The target was a bacterial HTH arsR-type domain-containing protein.

Target sequence: MQMAHNGTMSPEALILVAARFKVLAEPTRLQILQLLRNGEASVNELTEAVASTQPNVSKHLRVLQEADLVARRQDGNNVFYSIADKTVFKLCDVVCGSLKNKFEEQAAIFA

Starting nanobody sequence: DVQLQASGGGSVQAGGSLRLSCVASQNITSFNSMGWYRQVPGSQRERVALIKGDSTEYAGSVEGRFTISRDNAKNSIYLQMNNLKPEDSAVYYCRALYGAFYWGQGTQVTVSS

Computed backbone of the complex, before any changes:
Amino acid sequence: MQMAHNGTMSPEALILVAARFKVLAEPTRLQILQLLRNGEASVNELTEAVASTQPNVSKHLRVLQEADLVARRQDGNNVFYSIADKTVFKLCDVVCGSLKNKFEEQAAIFA
Amino acid sequence: DVQLQASGGGSVQAGGSLRLSCVASQNITSFNSMGWYRQVPGSQRERVALIKGDSTEYAGSVEGRFTISRDNAKNSIYLQMNNLKPEDSAVYYCRALYGAFYWGQGTQVTVSS
């Protein structure tokens, strides 16, 4: 049995990394991040695009903000969100690329 | 990736008219919505007009003066701006929603009194 006492990350780092993946393990939150890729958007605009309720979208935005993935800006009566950590897209692009390659390999078996 | 090209800006005297055009790089019939936004330097970008399916929406400040329209055959939307006022001076942007938000480059509208 391997005792994992001397990894490349501290126990504290492992908790933080796992928490980041847990935040990203939600299709609605991934969709919100993609919608914000090219600039900020209001809560109303995000709600329209996600085709969900405003309370549900606001809940996901709060989770993303608490994880420092999005930033909130208030301008009068309007609230806007923007990407706070662009490196999240590098992670998503790697995962998407890997999945695409897997499905293309599976499709090629039947060609 | 959707590319949008806005054009039709220029200078006009108050009371005049302009027509803005926005051409998409692909078929727009599958887009969730398209719209026009404007921004004055130092201010926030504001929505001017939106077209979504058969519905249109306008900011109160432009209602009755501006008309958004769509030509699917040309992959384009338009903004007809009538009775222009100096406060309409801004950089105008078109936006499409198609899985994400896509923005065109701005076109300057200047209304002199």
């Amino acid at each position: 049995m391997q005792m994992a006492h001397n990894g490349t990350m501290s126990p504290e780092a492992l908790i933080l990394v796992a928490a980041r993946f847990k935040v990203l393990a939600e299709p609605t939150r991934l969709q919100i991040l993609q919608l914000l890729r090219n600039g900020e958007a209001s809560v109303n605009e995000l709600t329209e695009a996600v085709a969900s309720t405003q309370p549900n979208v606001s809940k996901h935005l709060r989770v993303l903000q608490e994880a420092d993935l999005v930033a909130r800006r208030q301008d009068g009566n309007n609230v806007f969100y923007s990407i706070a950590d662009k490196t999240v897209f590098k992670l998503c692009d790697v995962v998407c690329g890997s999945l695409k390659n897997k499905f293309e390999e599976q499709a090629a078996i039947f060609a | 990736d959707v590319q949008l090209q806005a054009s039709g800006g220029g200078s006009v005297q108050a009371g005049g008219s302009l027509r803005l055009s926005c051409v998409a790089s692909q078929n727009i019939t599958s887009f969730n919505s398209m719209g026009w936004y404007r921004q004055v330097p130092g201010s926030q970008r504001e929505r001017v007009a939106l077209i979504k399916g058969d519905s249109t929406e306008y900011a109160g400040s432009v209602e009755g003066r501006f008309t958004i329209s769509r030509d699917n055959a040309k992959n384009s939307i338009y903004l007809q701006m009538n009775n222009l006022k100096p406060e309409d001076s801004a950089v105008y942007y078109c936006r499409a929603l198609y899985g994400a938000f896509y923005w065109g480059q701005g076109t300057q509208v200047t209304v002199s009194s």

All structures and binding outcomes described here came from a predictive model and were not measured.

## Mutant 1: CDR1

The nanobody substitutions T29S, N32S and S33W (numbered sequentially along the chain) were together predicted to improve binding. The starting design had no reliably modelled position on the target, whereas this mutant did. None of the new side chains touched the target consistently, so their contacts did not explain the gain. The mutant became the parent sequence.

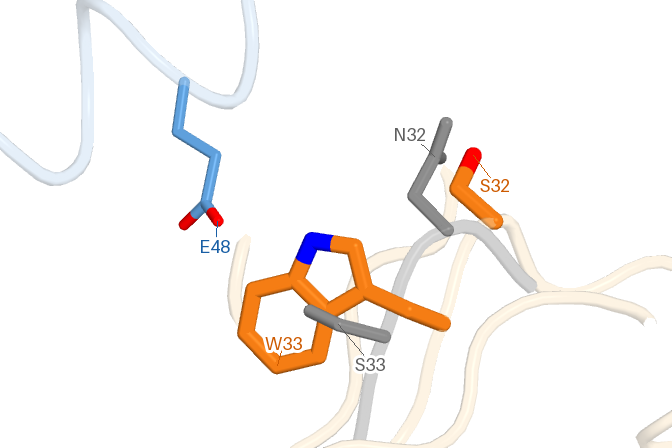
S33W and N32S with target Glu48, showing old side chains in gray, new ones in orange and target residues in blue. In every panel, a dashed line is a polar contact in that particular model; the description keeps to bonds found in a majority of the models.

## Mutant 2: CDR3

R95T, L97I and F101L were predicted to impair binding severely. In the parent sequence, Arg95 formed a salt bridge with target Glu45, Leu97 rested on target Ala49, and Phe101 lay against target Leu35, Ala41, Glu45 and Ala49. The mutant had no dependable placement, perhaps because it gave up both a charge pair and a broad aromatic surface.

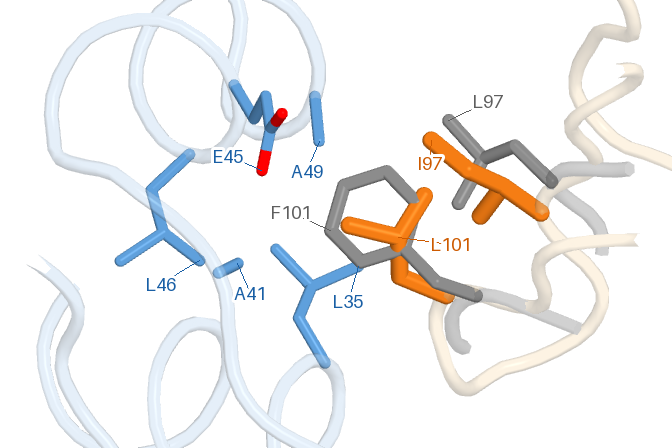
F101L and L97I with target Leu35, Ala41, Glu45, Leu46 and Ala49.

## Mutant 3: adjacent CDR3 residues

With G99N, A100V and F101L, the nanobody was less likely to bind, by the model. Its Gly99 had grazed target Gln34 and Leu35, and its Ala100 had nestled against that leucine. The docking became uncertain although Arg95 remained, suggesting that the shape of this stretch mattered as well as charge.

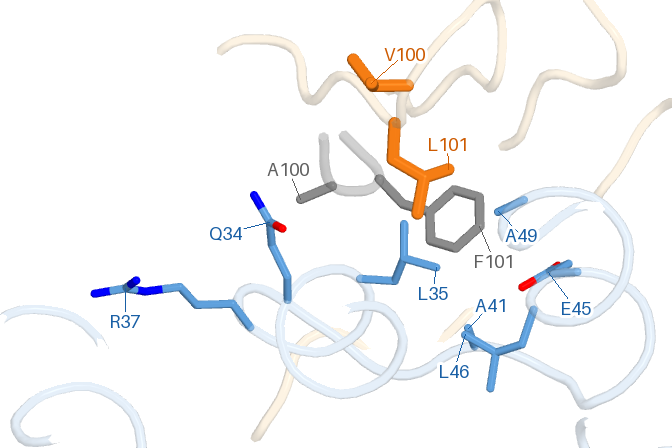
F101L and A100V with target Gln34, Leu35, Arg37, Ala41 and Glu45.

## Mutant 4: positions 95, 99 and 102

Combining R95S, G99S and Y102F was predicted to diminish binding sharply. The nanobody kept Phe101 but no longer docked convincingly. A short, neutral serine could not reproduce the salt bridge to target Glu45, a plausible cause. However, Gly99 had also gained a side chain, and Tyr102, previously against target Asn38, had lost its hydroxyl.

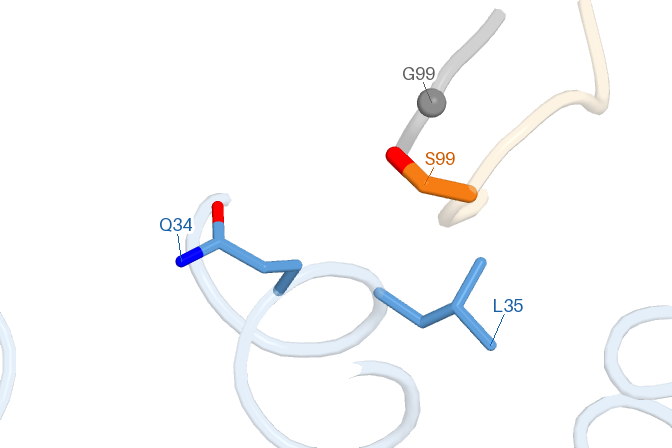
G99S, overlaid on the parent's pose, with target Gln34 and Leu35.

## Mutant 5: positions 98 and 99

Y98F and G99N were predicted to boost binding. Nanobody residue 98 still made no lasting contact, and Asn99, like the glycine before it, only brushed target Gln34 and Leu35.

The differences lay elsewhere. The nanobody's Trp33 now leaned on target Glu45 and hydrogen-bonded to target Glu48, and its framework Tyr37 hydrogen-bonded to that same Glu45. A hydrogen bond from nanobody Gln44 to the backbone of target Asp75 disappeared. The pair may have helped indirectly, by adjusting how the nanobody sat, and both were carried into the new parent sequence.

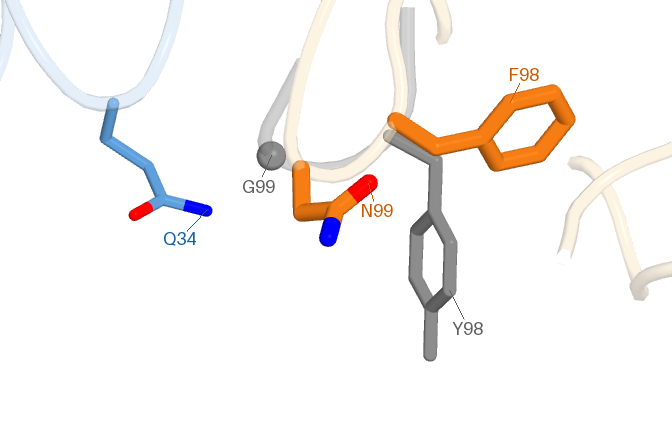
G99N and Y98F with target Gln34.

## Mutant 6: CDR2 and CDR3

A steep decline in predicted binding followed K52D and F101I. Nanobody Lys52 had donated a hydrogen bond to the backbone of target Glu48. Aspartate could not do so and would bring negative charge toward an acidic patch, while isoleucine lacked the flat face of Phe101. Either could account for the failure to settle on the target.

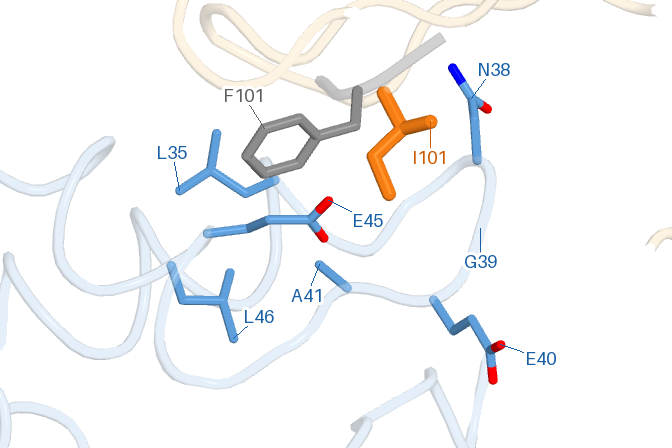
F101I with target Leu35, Ala41, Glu45 and Leu46.

## Mutant 7: positions 101 and 102

F101Y with Y102T made the nanobody much less likely to bind, by the model, and left its placement unresolved. Tyrosine preserved the ring at 101 but added a hydroxyl, which may have fitted poorly among target Leu35, Ala41 and Ala49. Threonine also removed the ring that had rested on target Asn38.

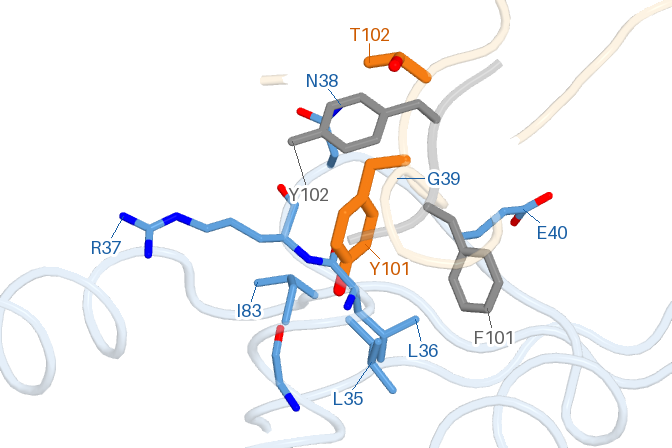
F101Y and Y102T, overlaid on the parent's pose, with target Leu35, Arg37 and Asn38.

## Mutant 8: positions 50 and 101

L50N and F101L were predicted to impair binding greatly, and no clear docking emerged. Nanobody Leu50 had only skimmed target Glu48, so the smaller side chain at the heavily engaged position 101 was the likelier cause. An effect of Asn50 on the nanobody's own structure remained possible.

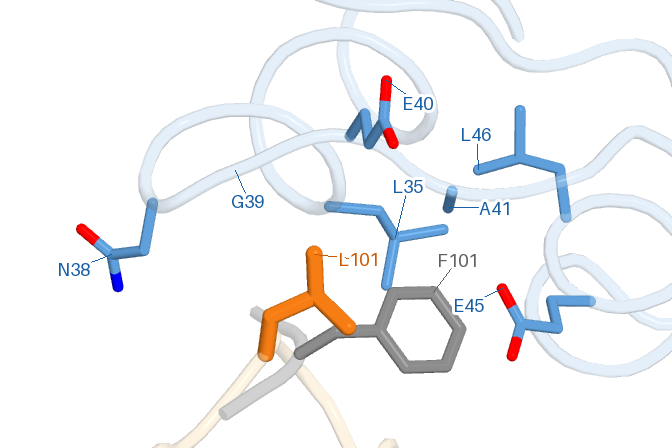
F101L with target Leu35, Ala41, Glu45 and Leu46.

## Mutant 9: positions 50, 101 and 102

The set L50H, F101D and Y102N was predicted to diminish binding markedly. The model could not place this mutant reliably. It had lost the rings that met target Leu35 and Asn38, and its Asp101 would put a carboxylate among nonpolar groups and near target Glu45, probably a costly mismatch.

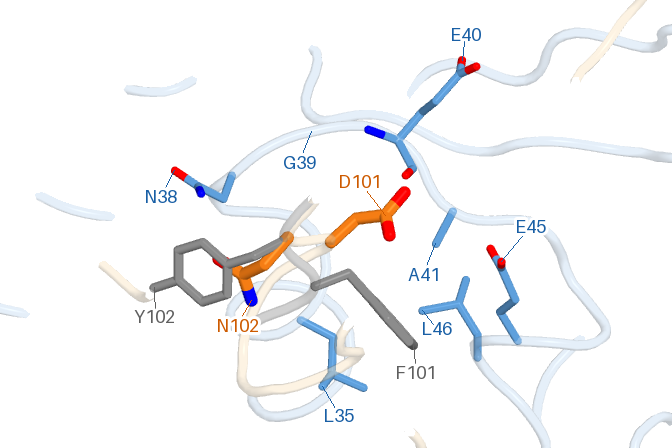
F101D and Y102N, overlaid on the parent's pose, with target Leu35, Asn38, Ala41 and Glu45.

## Mutant 10: CDR1 and CDR3

S29T, W33S and N99G restored starting residues and were predicted to impair binding substantially. The nanobody still docked, but Ser33 replaced neither the tryptophan's contact with target Glu45 nor its hydrogen bond to target Glu48. Nanobody Arg95 also lost a hydrogen bond to the backbone of target Glu40. Contacts at 29 and 99 were unchanged, pointing tentatively to the missing indole.

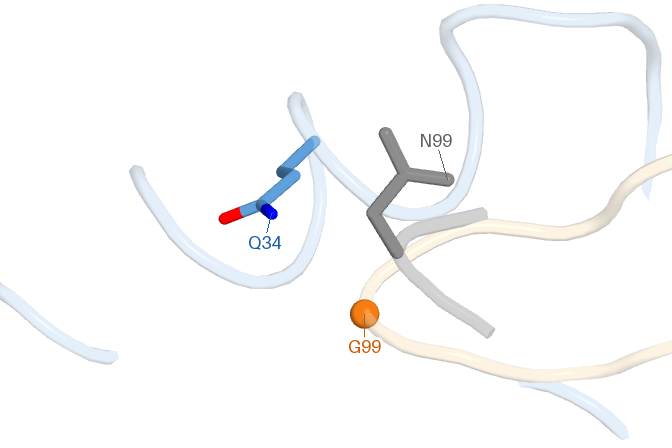
N99G with target Gln34.

## Mutant 11: all three CDRs

S30D, S55K and L97A were predicted to boost binding considerably. Nanobody positions 30 and 55 had no persistent target contact before or after, and Ala97 only grazed target Leu35 and Ala49, where leucine had pressed against both.

Meanwhile, nanobody Phe101 reached target Leu46 and gained a backbone hydrogen bond to target Asn38, and nanobody Trp33 settled against target Glu48. The binder's Tyr102 eased away from Asn38. Trimming residue 97 may have let its neighbours seat more closely, although its effect was not isolated. All three substitutions entered the parent sequence.

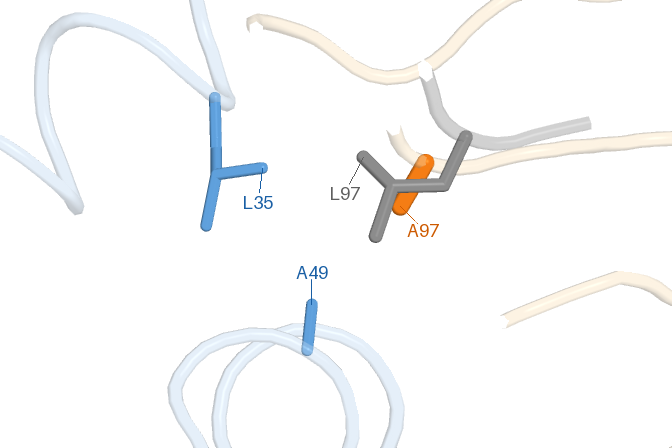
L97A with target Leu35 and Ala49.

## Mutant 12: positions 33, 97 and 98

By the model, W33F, A97L and F98E left the nanobody far less likely to bind. No definite docking survived. Phenylalanine lacked the indole NH needed for the hydrogen bond to target Glu48, and glutamate put a charge where nanobody Phe98 had lightly touched target Leu35. Leu97 had allowed docking in earlier parents, so it was unlikely to be the whole explanation.

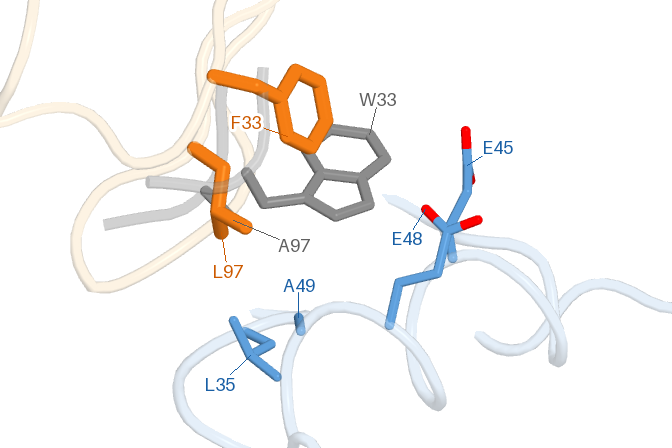
W33F and A97L with target Leu35, Glu45, Glu48 and Ala49.

## Mutant 13: positions 33, 99 and 101

W33I, N99Q and F101M were predicted to diminish binding drastically. The mutant, which found no reliable position, had lost the rings that covered target Glu48 and Leu35, and the amide that now rested on target Gln34 had been lengthened. Hydrophobic character at 33 and 101 was apparently insufficient in this combination.

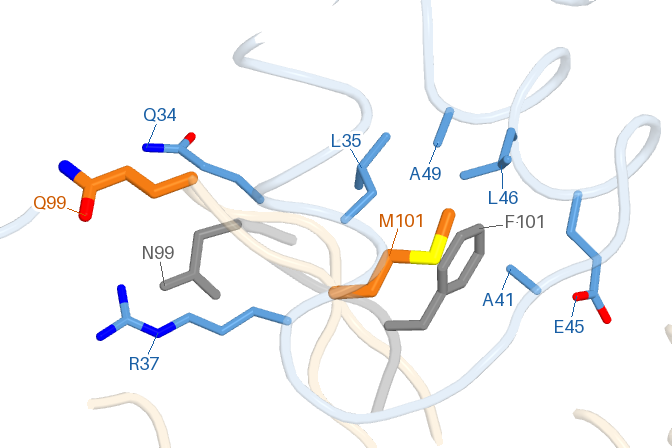
F101M and N99Q with target Gln34, Leu35, Ala41, Leu46 and Ala49.

## Mutant 14: positions 33 and 99

Predicted binding fell sharply with W33S and N99G. Nanobody Ser33 lost touch with target Glu45 and Glu48, and Gly99 merely skimmed target Gln34 and Leu35. The loosening spread: nanobody Ala100 no longer sat against target Leu35, and the hydrogen bonds from nanobody Gln44 and Arg95 to target Asp75 and Glu40, respectively, vanished. This echoed mutant 10 without any change at 29.

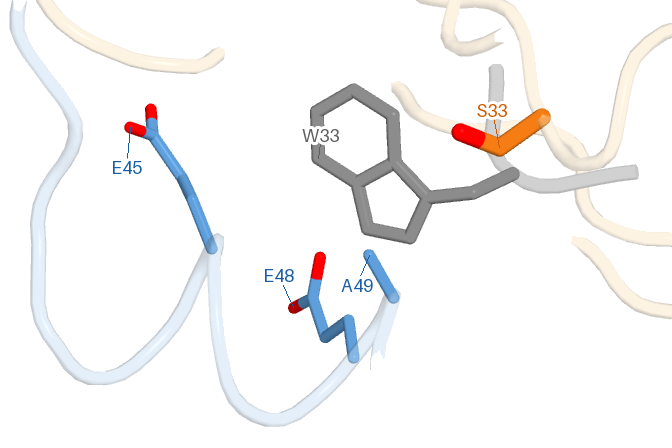
W33S with target Glu45, Glu48 and Ala49.

## Mutant 15: positions 52, 95 and 100

K52R, R95W and A100Y were predicted to impair binding heavily, leaving the docking undefined. Arginine conserved the charge at 52, but tryptophan at 95 could not form the salt bridge to target Glu45. Tyrosine may also have crowded target Leu35 and Arg37, against which nanobody Ala100 had fitted.

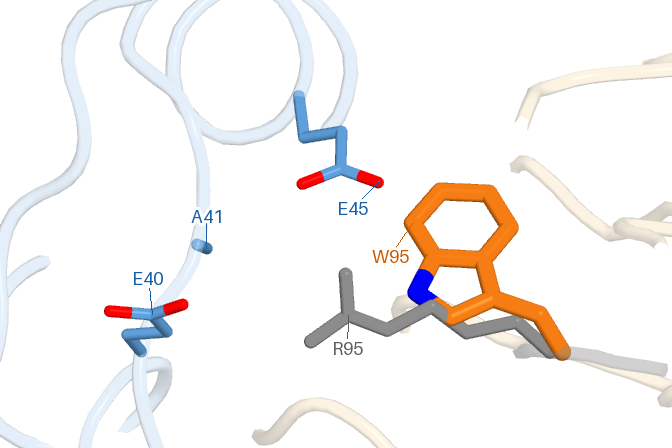
R95W, overlaid on the parent's pose, with target Glu40, Ala41 and Glu45.

## Mutant 16: positions 50, 95 and 100

The mutant carrying L50K, R95Y and A100L was much less likely to bind, by the model. It had no trustworthy placement. A lysine near target Glu48 might have supplied a charge pair, but evidently did not offset losing nanobody Arg95 and enlarging Ala100.

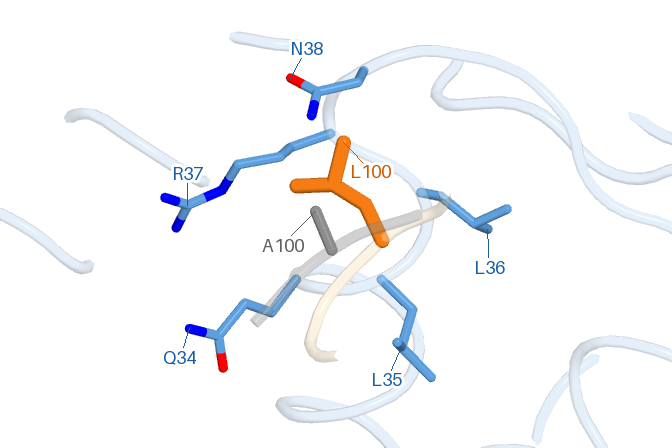
A100L, overlaid on the parent's pose, with target Gln34, Leu35 and Arg37.

## Mutant 17: positions 99 and 101

N99S and F101W were predicted to diminish binding severely. Serine offered target Gln34 less surface, and tryptophan may have been too large for the space between target Leu35, Ala41, Leu46 and Ala49. The nanobody's position became uncertain, suggesting that aromaticity alone was not enough at 101.

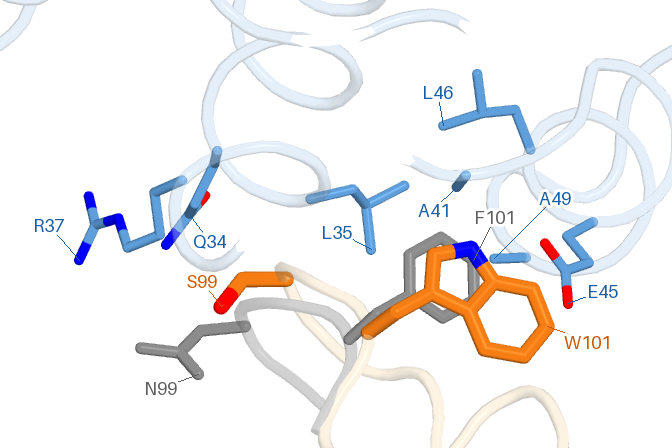
F101W and N99S, overlaid on the parent's pose, with target Gln34, Leu35, Ala41, Leu46 and Ala49.

## Mutant 18: the end of CDR3

Together, N99F, F101V and Y102L were predicted to impair binding strongly, with no consistent docking. Nanobody Tyr102 had been only marginally in touch with target Asn38. Added bulk beside target Gln34, or a valine too short to fill the site of Phe101, therefore seemed more probable causes.

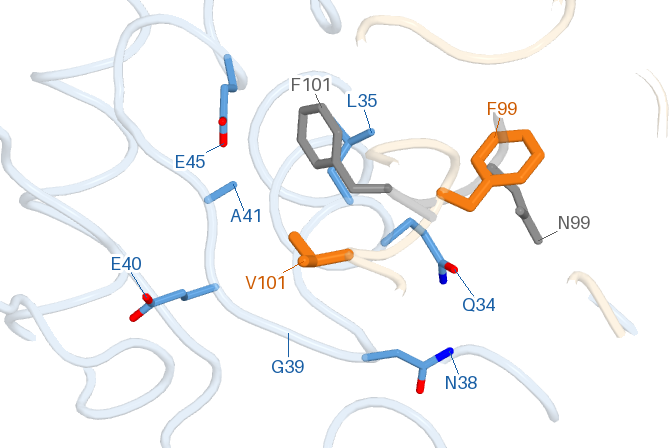
F101V and N99F with target Gln34, Leu35, Ala41 and Glu45.

## Mutant 19: positions 98, 99 and 102

F98Y, N99G and Y102F were predicted to diminish binding. Nanobody Tyr98 drifted from target Leu35, Phe102 brushed target Arg37 and Asn38, and the Gly99 backbone hydrogen-bonded to target Leu35 and Arg37. Nanobody Asp1 gained a salt bridge with that arginine, and nanobody Ser32 met target Ala49.

The binder's Trp33, however, exchanged its hydrogen bond to target Glu48 for one to the backbone of target Glu45. The contacts did not fully explain the decline, but the new ones evidently brought no net benefit. The parent sequence was retained.

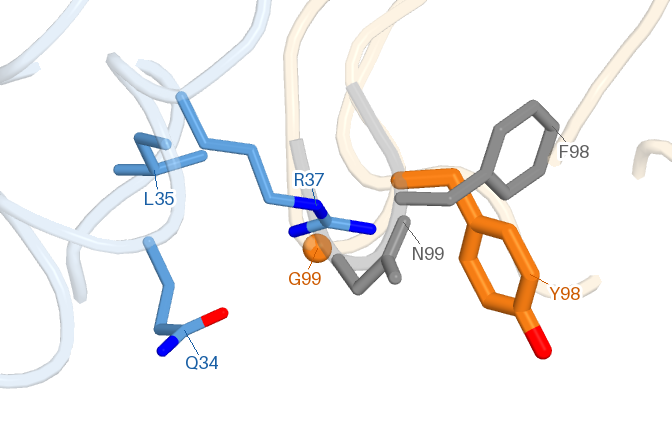
N99G and F98Y with target Gln34, Leu35 and Arg37.

## What the predictions favored

Mutant 11 was the best design, carrying T29S, S30D, N32S, S33W, S55K, L97A, Y98F and G99N. It had a confidently modelled interface and was predicted to bind far better than the starting nanobody.

Final sequence: DVQLQASGGGSVQAGGSLRLSCVASQNISDFSWMGWYRQVPGSQRERVALIKGDKTEYAGSVEGRFTISRDNAKNSIYLQMNNLKPEDSAVYYCRAAFNAFYWGQGTQVTVSS

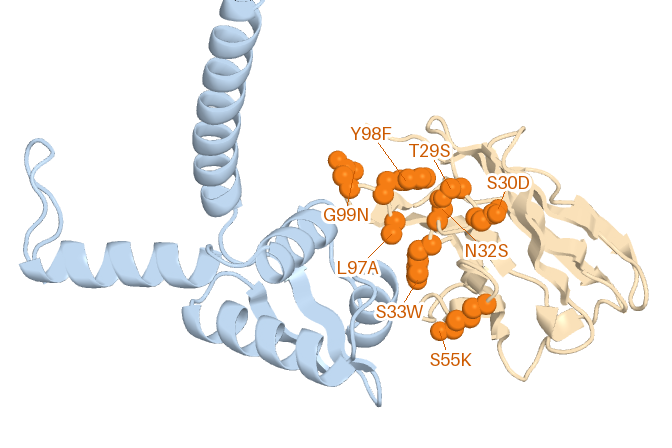
The final complex, with the target in pale blue, the nanobody in pale orange and side chains differing from the start as orange spheres.

Because substitutions always came in groups, preferences at single positions remained inferences. The predictions favored phenylalanine at nanobody position 101, lying among target Leu35, Ala41, Glu45, Leu46 and Ala49, with its backbone hydrogen-bonded to target Leu35 and Asn38. Nearby, they favored compact alanines at 97 and 100, and asparagine at 99 against target Gln34.

The target's helical Glu45 and Glu48 suited positive charges and hydrogen-bond donors. The nanobody engaged Glu45 through Arg95 and Tyr37, and Glu48 through Arg47 and Lys52, while its Trp33 covered both and hydrogen-bonded to Glu48. Nanobody Gln44 added a hydrogen bond to target Asp75.

The predictions argued against replacing the nanobody's Phe101, Arg95 or Trp33, or enlarging its Ala100, since every mutant that did so fared worse. Further negative charge facing the glutamates also looked unpromising, especially as nanobody Glu57 already lay close to target Glu48.